Side-chain swaps in a nanobody against a MarR-type protein

The target was an HTH marR-type domain-containing protein: MRPVVSWMTKSDDAILEFLAHHGIALPPTAIAFNVENVSRPTIDRRLPKLEEAGLVKRYEDPQGYTEITDRGRDYLAGELDADDLEDVGDE

The starting nanobody, numbered sequentially along its chain, was: QWQLVESGGGLVQAGGSLRLSCTASGFSISGYQMAWYRQTAGNEREWVAFINVYGRTVYAKSVKGRFTISRDNAKNTVYLQMNSLKPEDTAVYYCATAERYNERTLKFHWGQGTPVTVSS

In silico complex, binder last:
């Protein structure tokens, strides 16, 4: 079961599930169009938080291409402790 | 050395169909994600369709429902079936693959491009 993490939103789960399903690096526009009910501004706000938590990797060249990490897959599989994730998102 | 060669471009009337092919040499596409991009005059190259190693696909909004990317690993070839073509689809179409070069960089390998013109 996935941990309940106070700073994470339903949009975060939807983004991670989409990236895990395809297993490829995608530009933010592709993510926004293909993740239902998540707007491009929301994508722009959430990807940096997910990257900070180590759940996604964002490339600098080409800029913004994003893929899920092994840690992100572990989160989706319920293999991370909530405490480990709460420390990253606590500001 | 990795090469990608596109073919199948040309002139077609609006509403028509065209099938592009991209044959790879120097590597096997079976281990790599493949993509089609396109470029119109005066604009940056834009992503059109992507296919992963398992055949799962992602499409740009402007082409979803009209275009289909597919792969034939045995022929080392990727296809783009373009249906219901519009004048707005006029562009040079590029086949591409990306490999993870380092922590910050995807290294792209591009074909030469195949021009597609859709007349009204």
């Amino acid at each position: 079961m996935r941990p309940v993490v106070s700073w994470m939103t339903k949009s975060d789960d939807a983004i991670l599930e989409f990236l895990a399903h395809h297993g490829i690096a995608l530009p933010p526009t592709a993510i926004a169009f293909n993740v239902e009910n998540v707007s491009r501004p929301t994508i722009d706000r959430r990807l940096p938080k997910l990257e900070e938590a180590g759940l996604v990797k964002r490339y600098e060249d080409p800029q913004g291409y994003t893929e899920i990490t092994d840690r992100g897959r572990d989160y989706l599989a319920g293999e991370l402790d909530a405490d480990d994730l709460e420390d990253v998102g606590d500001e | 050395q990795w090469q990608l060669v596109e073919s199948g471009g040309g002139l077609v009337q609006a509403g028509g169909s065209l099938r592009l092919s991209c044959t790879a040499s120097g590597f096997s596409i079976s281990g790599y994600q493949m993509a089609w991009y396109r470029q119109t005059a005066g604009n940056e190259r834009e992503w059109v369709a992507f296919i992963n190693v398992y055949g799962r696909t992602v499409y740009a909004k402007s082409v979803k429902g009209r275009f289909t990317i597919s792969r034939d690993n045995a022929k080392n070839t990727v296809y783009l079936q373009m249906n219901s073509l519009k004048p707005e689809d006029t562009a040079v179409y590029y086949c591409a693959t990306a490999e993870r070069y380092n922590e910050r960089t995807l290294k792209f390998h591009w074909g030469q491009g195949t021009p597609v013109t859709v007349s009204s």

All structures and binding outcomes here were predicted by computer rather than measured.

The first variant carried Phe50Tyr in CDR2, where phenylalanine rested against target Ile24. Predicted binding was weaker. No reliable complex emerged, perhaps because the added hydroxyl suited this nonpolar spot poorly.

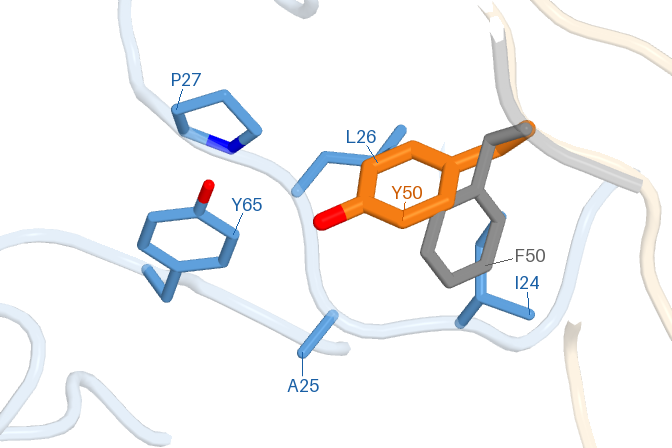
Phe50Tyr near target Ile24, Leu26 and Tyr65, with the old side chain gray, the new orange and target residues blue. The close-ups each come from a single predicted structure, whose polar contacts are dashed; the text follows the consensus of the predictions, so the two can differ.

Again from the starting sequence, Val58Thr replaced a CDR2 valine touching target Phe18 and His22. Computed binding went down. Threonine kept the Phe18 contact and hydrogen-bonded to His22, which may not have repaid the cost of burying a hydroxyl.

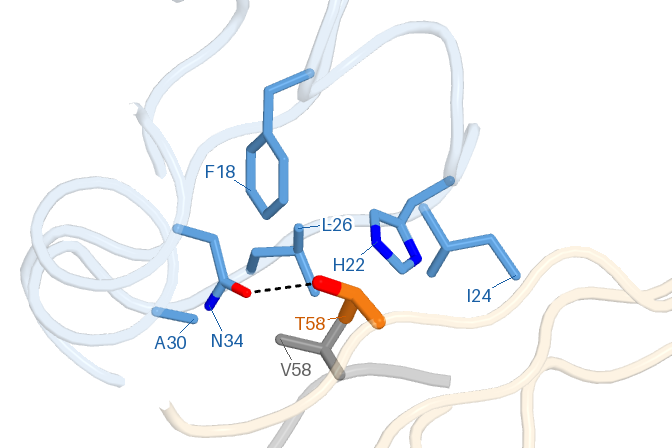
Val58Thr near target Phe18, His22 and Leu26.

Thr105Tyr and Leu106Ile came together in CDR3. Threonine touched target Asp61, while leucine lay against target Tyr59, Pro62 and Tyr65 and bonded to Asp61 backbone to backbone. The pair was computed to be unfavorable. Tyrosine additionally reached target Glu60, but isoleucine lost Tyr65, possibly because it branches closer to the backbone.

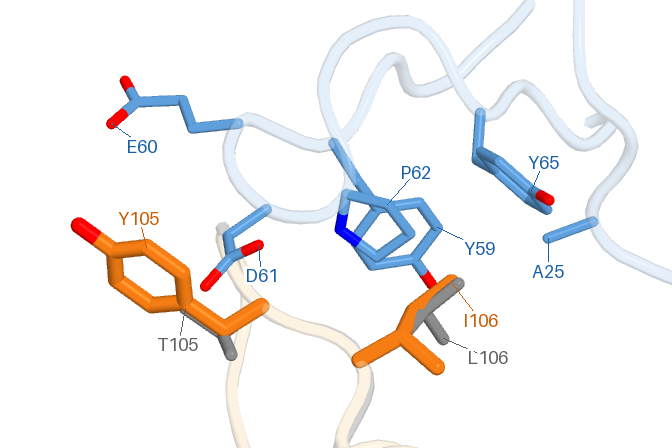
Thr105Tyr and Leu106Ile near target Tyr59, Asp61 and Tyr65.

Asn102Ser shortened a CDR3 residue that only grazed target Lys57 and Tyr59. Predicted affinity was essentially unchanged, and the swap was not kept. Serine grazed the same residues, suggesting that neither side chain contributed much.

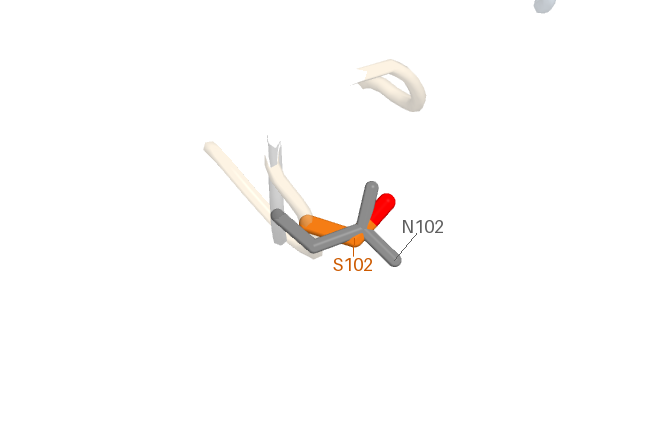
Asn102Ser, with no target residue close enough to draw.

Val53Pro and Thr57Leu altered CDR2, where valine had no lasting target contact and threonine brushed target His22. Predicted binding was stronger, and this variant became the working design. Proline lightly touched target Ile24, leucine still brushed His22, and nanobody Leu106 gained contact with target Ala25. With so little new contact, a better-set loop shape was one possible cause.

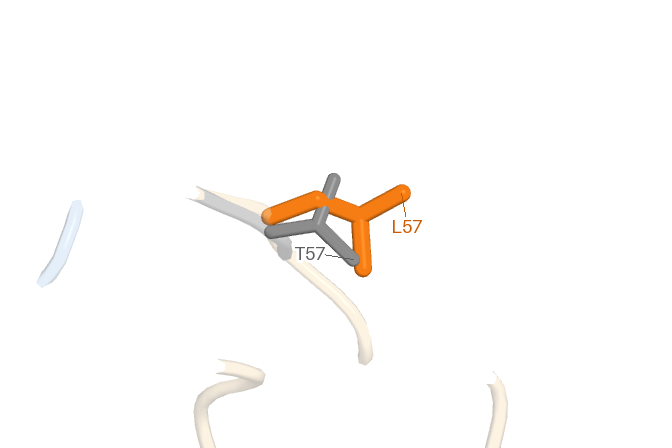
Thr57Leu, with no target residue within drawing range.

Asn52Gln was paired with Glu103Gln. Asparagine touched target Ile24 and hydrogen-bonded to the His22 backbone; glutamate formed a salt bridge with target Lys57. Predicted affinity decreased sharply. The new Gln103 traded that bridge for hydrogen bonds, while Gln52 bonded to target His22 and the Gly23 backbone. Its extra length may have displaced neighbors, since nanobody Val58 lost target His22 and Leu26.

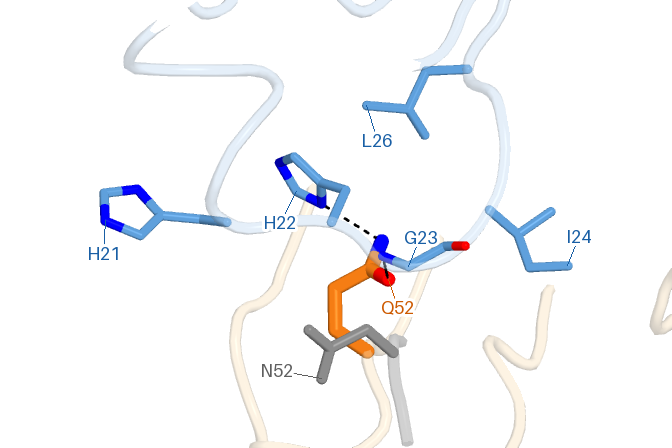
Asn52Gln near target His22, Gly23 and Ile24.

Tyr54Arg in CDR2 and Ala98Leu in CDR3 changed residues without steady target partners. Computed binding went up, and both swaps entered the working design. Arginine found no partner and leucine just reached target Tyr65. Nanobody Asn52, Arg56 and Val58 gained contacts along target residues 22 to 24, although Arg56 lost contacts with target His21 and nanobody Glu103 lost its salt bridge. The benefit was probably indirect.

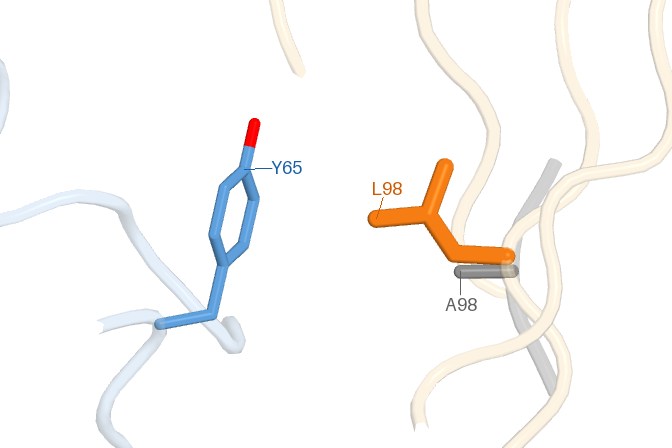
Ala98Leu beside target Tyr65.

The next variant combined Phe50Ile with Val58Thr. Phenylalanine now spanned target Ile24, Leu26, Pro27 and Tyr65, and valine met target His22, Ile24 and Leu26. Predicted binding was much weaker. Isoleucine retained only Leu26 and threonine made only glancing contacts, suggesting that the nonpolar patch was left underfilled.

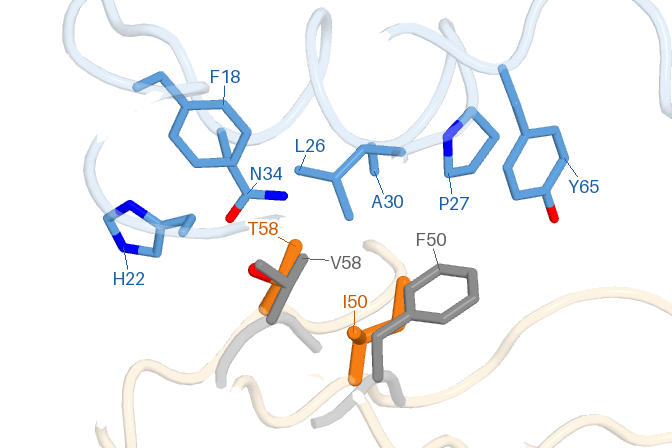
Phe50Ile and Val58Thr near target His22, Leu26, Pro27 and Tyr65.

Glu103Tyr and Arg104Leu replaced two charged CDR3 residues. Glutamate's backbone bonded to target Lys57; arginine paired its backbone with target Glu60 and Asp61 and formed a salt bridge with Glu60. These swaps were expected to reduce affinity greatly. Tyrosine lay against Lys57 without the hydrogen bond, and leucine kept the backbone pairing without the bridge. Nonpolar contact apparently could not replace these polar links.

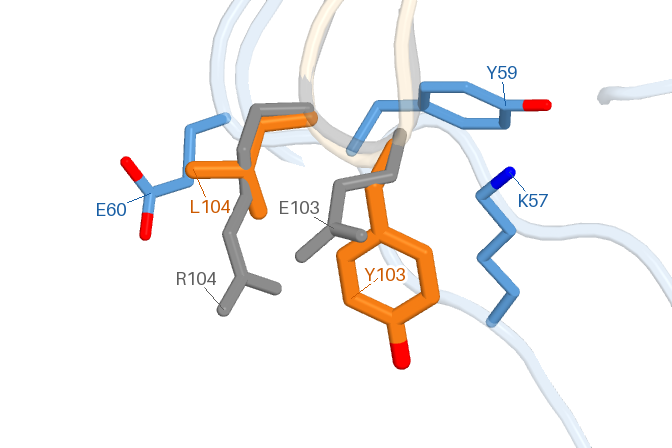
Glu103Tyr and Arg104Leu near target Lys57, Tyr59 and Glu60.

Gln33Pro in CDR1 accompanied Arg56Asp in CDR2. Glutamine touched target Ile24 and bonded to the Ala25 backbone, while arginine bonded to target His21 and leaned on His22. Computed binding went down steeply. Proline still touched Ile24 and aspartate met His21, but both hydrogen bonds vanished, a likely part of the cost.

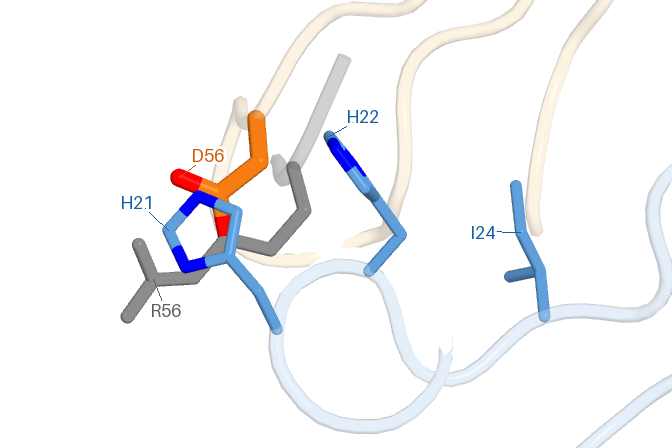
Arg56Asp near target His21, His22 and Ile24.

Val58Trp enlarged the residue lying among target His22, Ile24 and Leu26. It was computed to be highly unfavorable. The nanobody could not be placed with confidence, plausibly because the indole ring outgrew the available space.

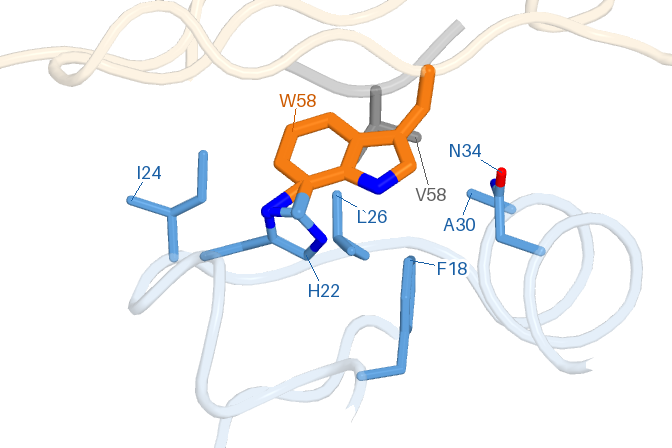
Val58Trp near target Phe18, His22, Ile24 and Leu26.

Asn52Ser and Val58Leu were tried together. Asparagine bonded to the backbone of target His22 and Gly23 and touched Ile24; valine contacted target His22, Ile24 and Leu26. Predicted affinity decreased. Serine only skimmed the target, and leucine exchanged Ile24 for target Phe18 and Asn34. Nanobody Phe50 lost target Tyr65, so the local packing may have shifted.

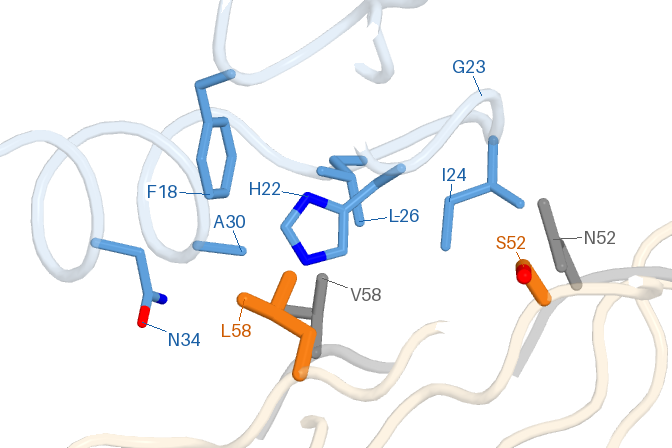
Asn52Ser and Val58Leu near target Phe18, His22, Ile24 and Asn34.

In CDR3, Arg100His joined Leu106Phe. Arginine formed a salt bridge with target Glu67, and leucine sat against target Tyr59 and Tyr65. Predicted binding was far weaker. No dependable structure showed why, but the shorter, mostly neutral histidine would probably lose the bridge, and phenylalanine might crowd the tyrosines.

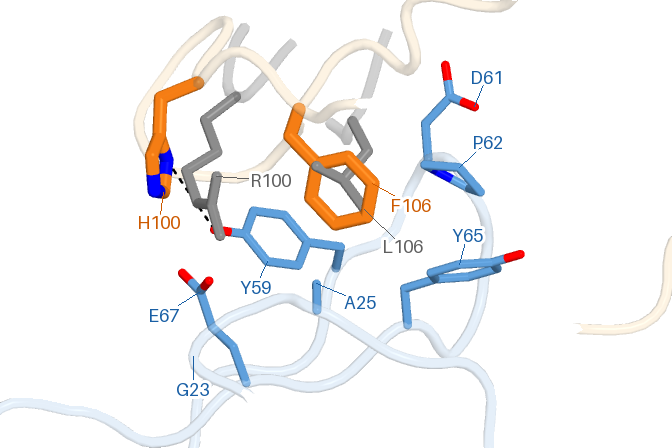
Arg100His and Leu106Phe near target Tyr59, Tyr65 and Glu67.

Another variant joined Phe50Ile to Leu57Thr. The ring covered target Ile24, Leu26, Pro27 and Tyr65, whereas leucine only brushed target His22 and Ile24. A large decrease in predicted affinity followed. Threonine remained marginal, and isoleucine again held only Leu26, suggesting that it lacked the ring's reach, though this swap was never tried alone.

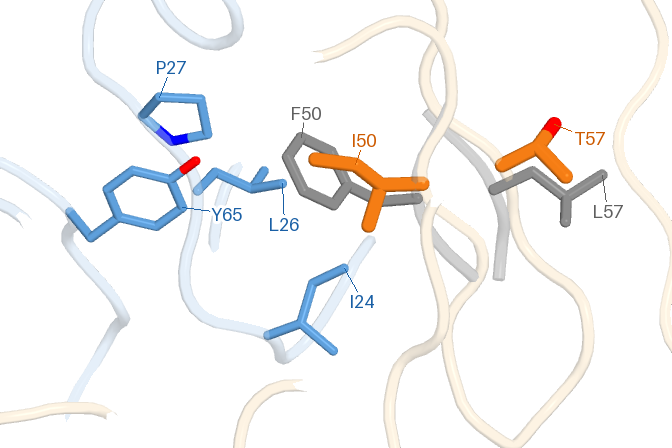
Phe50Ile and Leu57Thr near target Ile24, Leu26, Pro27 and Tyr65.

Arg104Met and Leu106Phe replaced the arginine bridging to target Glu60 and the leucine beside target Tyr59 and Tyr65. Computed binding went far down. The new contacts could not be modelled reliably; lost charge, added bulk or both could have been responsible.

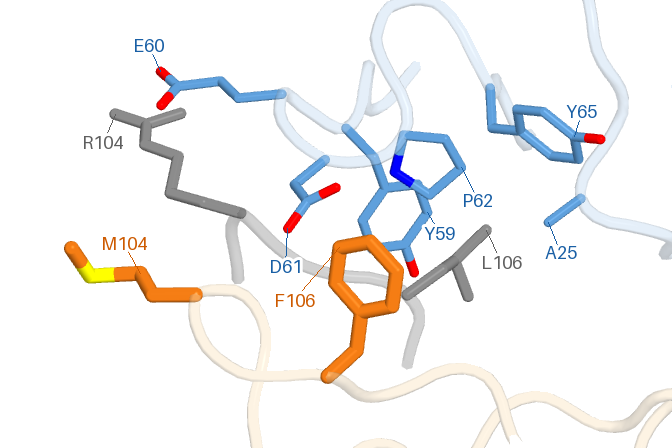
Arg104Met and Leu106Phe laid onto the earlier design's pose, near target Tyr59, Glu60 and Tyr65.

Leu98Ile and Phe108Tyr changed a leucine grazing target Tyr65 and a CDR3 ring resting on target Pro62 and Tyr65. Together they were expected to reduce affinity substantially. Isoleucine made no steady contact and tyrosine kept only Pro62, so poorer coverage of Tyr65 was a likely cause.

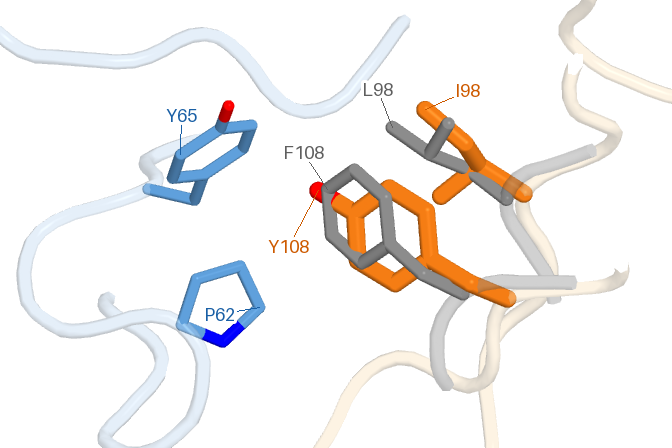
Leu98Ile and Phe108Tyr near target Pro62 and Tyr65.

Leu106Tyr, on its own, replaced the leucine lying against target Tyr59 and Tyr65 and backbone-bonded to Asp61. Predicted affinity decreased greatly. As with both variants carrying phenylalanine here, no convincing complex emerged, suggesting too little room for an aromatic ring.

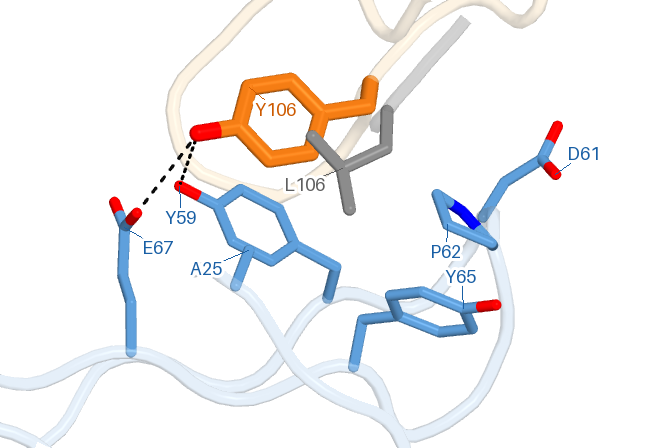
Leu106Tyr near target Tyr59, Asp61, Pro62 and Tyr65.

Asn52Ser alone shortened the residue that touched target Ile24 and bonded to the His22 and Gly23 backbone. It was computed to be favorable and joined the working design. Serine kept Ile24 but gave up both bonds. Instead, the backbone of nanobody Leu57 bonded to target His22, and nanobody Arg100 to the target's Gly23 backbone, perhaps because the smaller residue let its neighbors approach. The earlier loss with Asn52Ser and Val58Leu therefore pointed to the leucine.

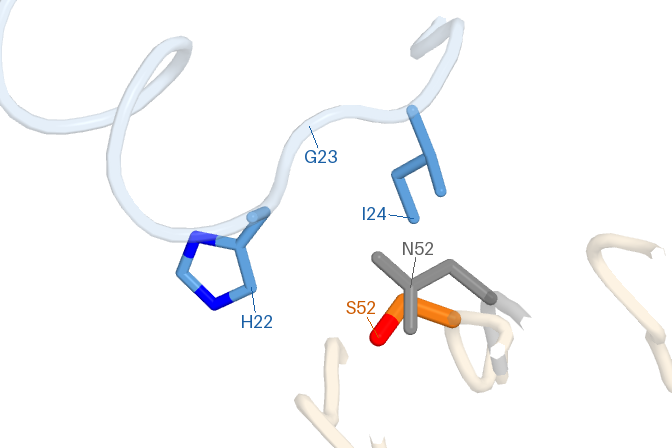
Asn52Ser near target His22, Gly23 and Ile24.

The best design carried Asn52Ser, Val53Pro, Tyr54Arg, Thr57Leu and Ala98Leu, with a confidently modelled interface and much stronger predicted binding than the start. Its sequence was: QWQLVESGGGLVQAGGSLRLSCTASGFSISGYQMAWYRQTAGNEREWVAFISPRGRLVYAKSVKGRFTISRDNAKNTVYLQMNSLKPEDTAVYYCATLERYNERTLKFHWGQGTPVTVSS

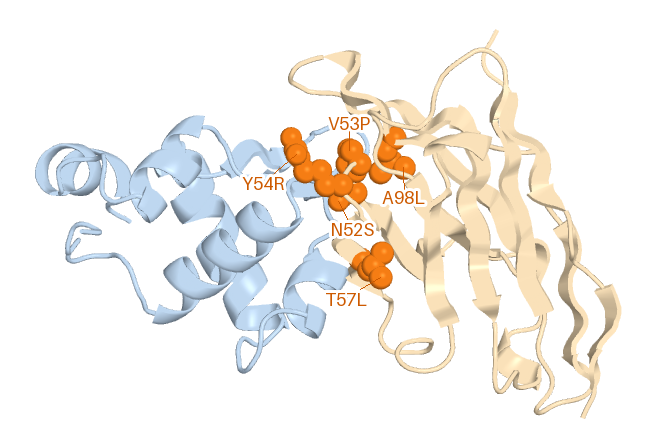
The final complex, with the target pale blue, the nanobody pale orange and changed side chains as orange spheres.

Overall, the predictions favored closely fitted nonpolar side chains: Phe50 over target Leu26, Pro27 and Tyr65, a compact Val58 against target His22 and Leu26, and Leu106 and Phe108 around target Pro62 and Tyr65. Polar links surrounded them, with nanobody Gln33 and Arg56 bonding to target Ala25 and His21, and nanobody Arg100 and Arg104 bridging to target Glu67 and Glu60, although these four were only changed alongside other swaps. Framework Tyr37, Trp47, Lys61 and Lys64 also met the target but were never varied.

On the nanobody, the predictions preferred a small serine at 52 and supported Pro53 with Leu57, and Arg54 with Leu98, as pairs. They argued against tyrosine or isoleucine at 50, added polarity or bulk at 58, aromatic rings at 106 and, less certainly, removing the arginines that faced the target's glutamates.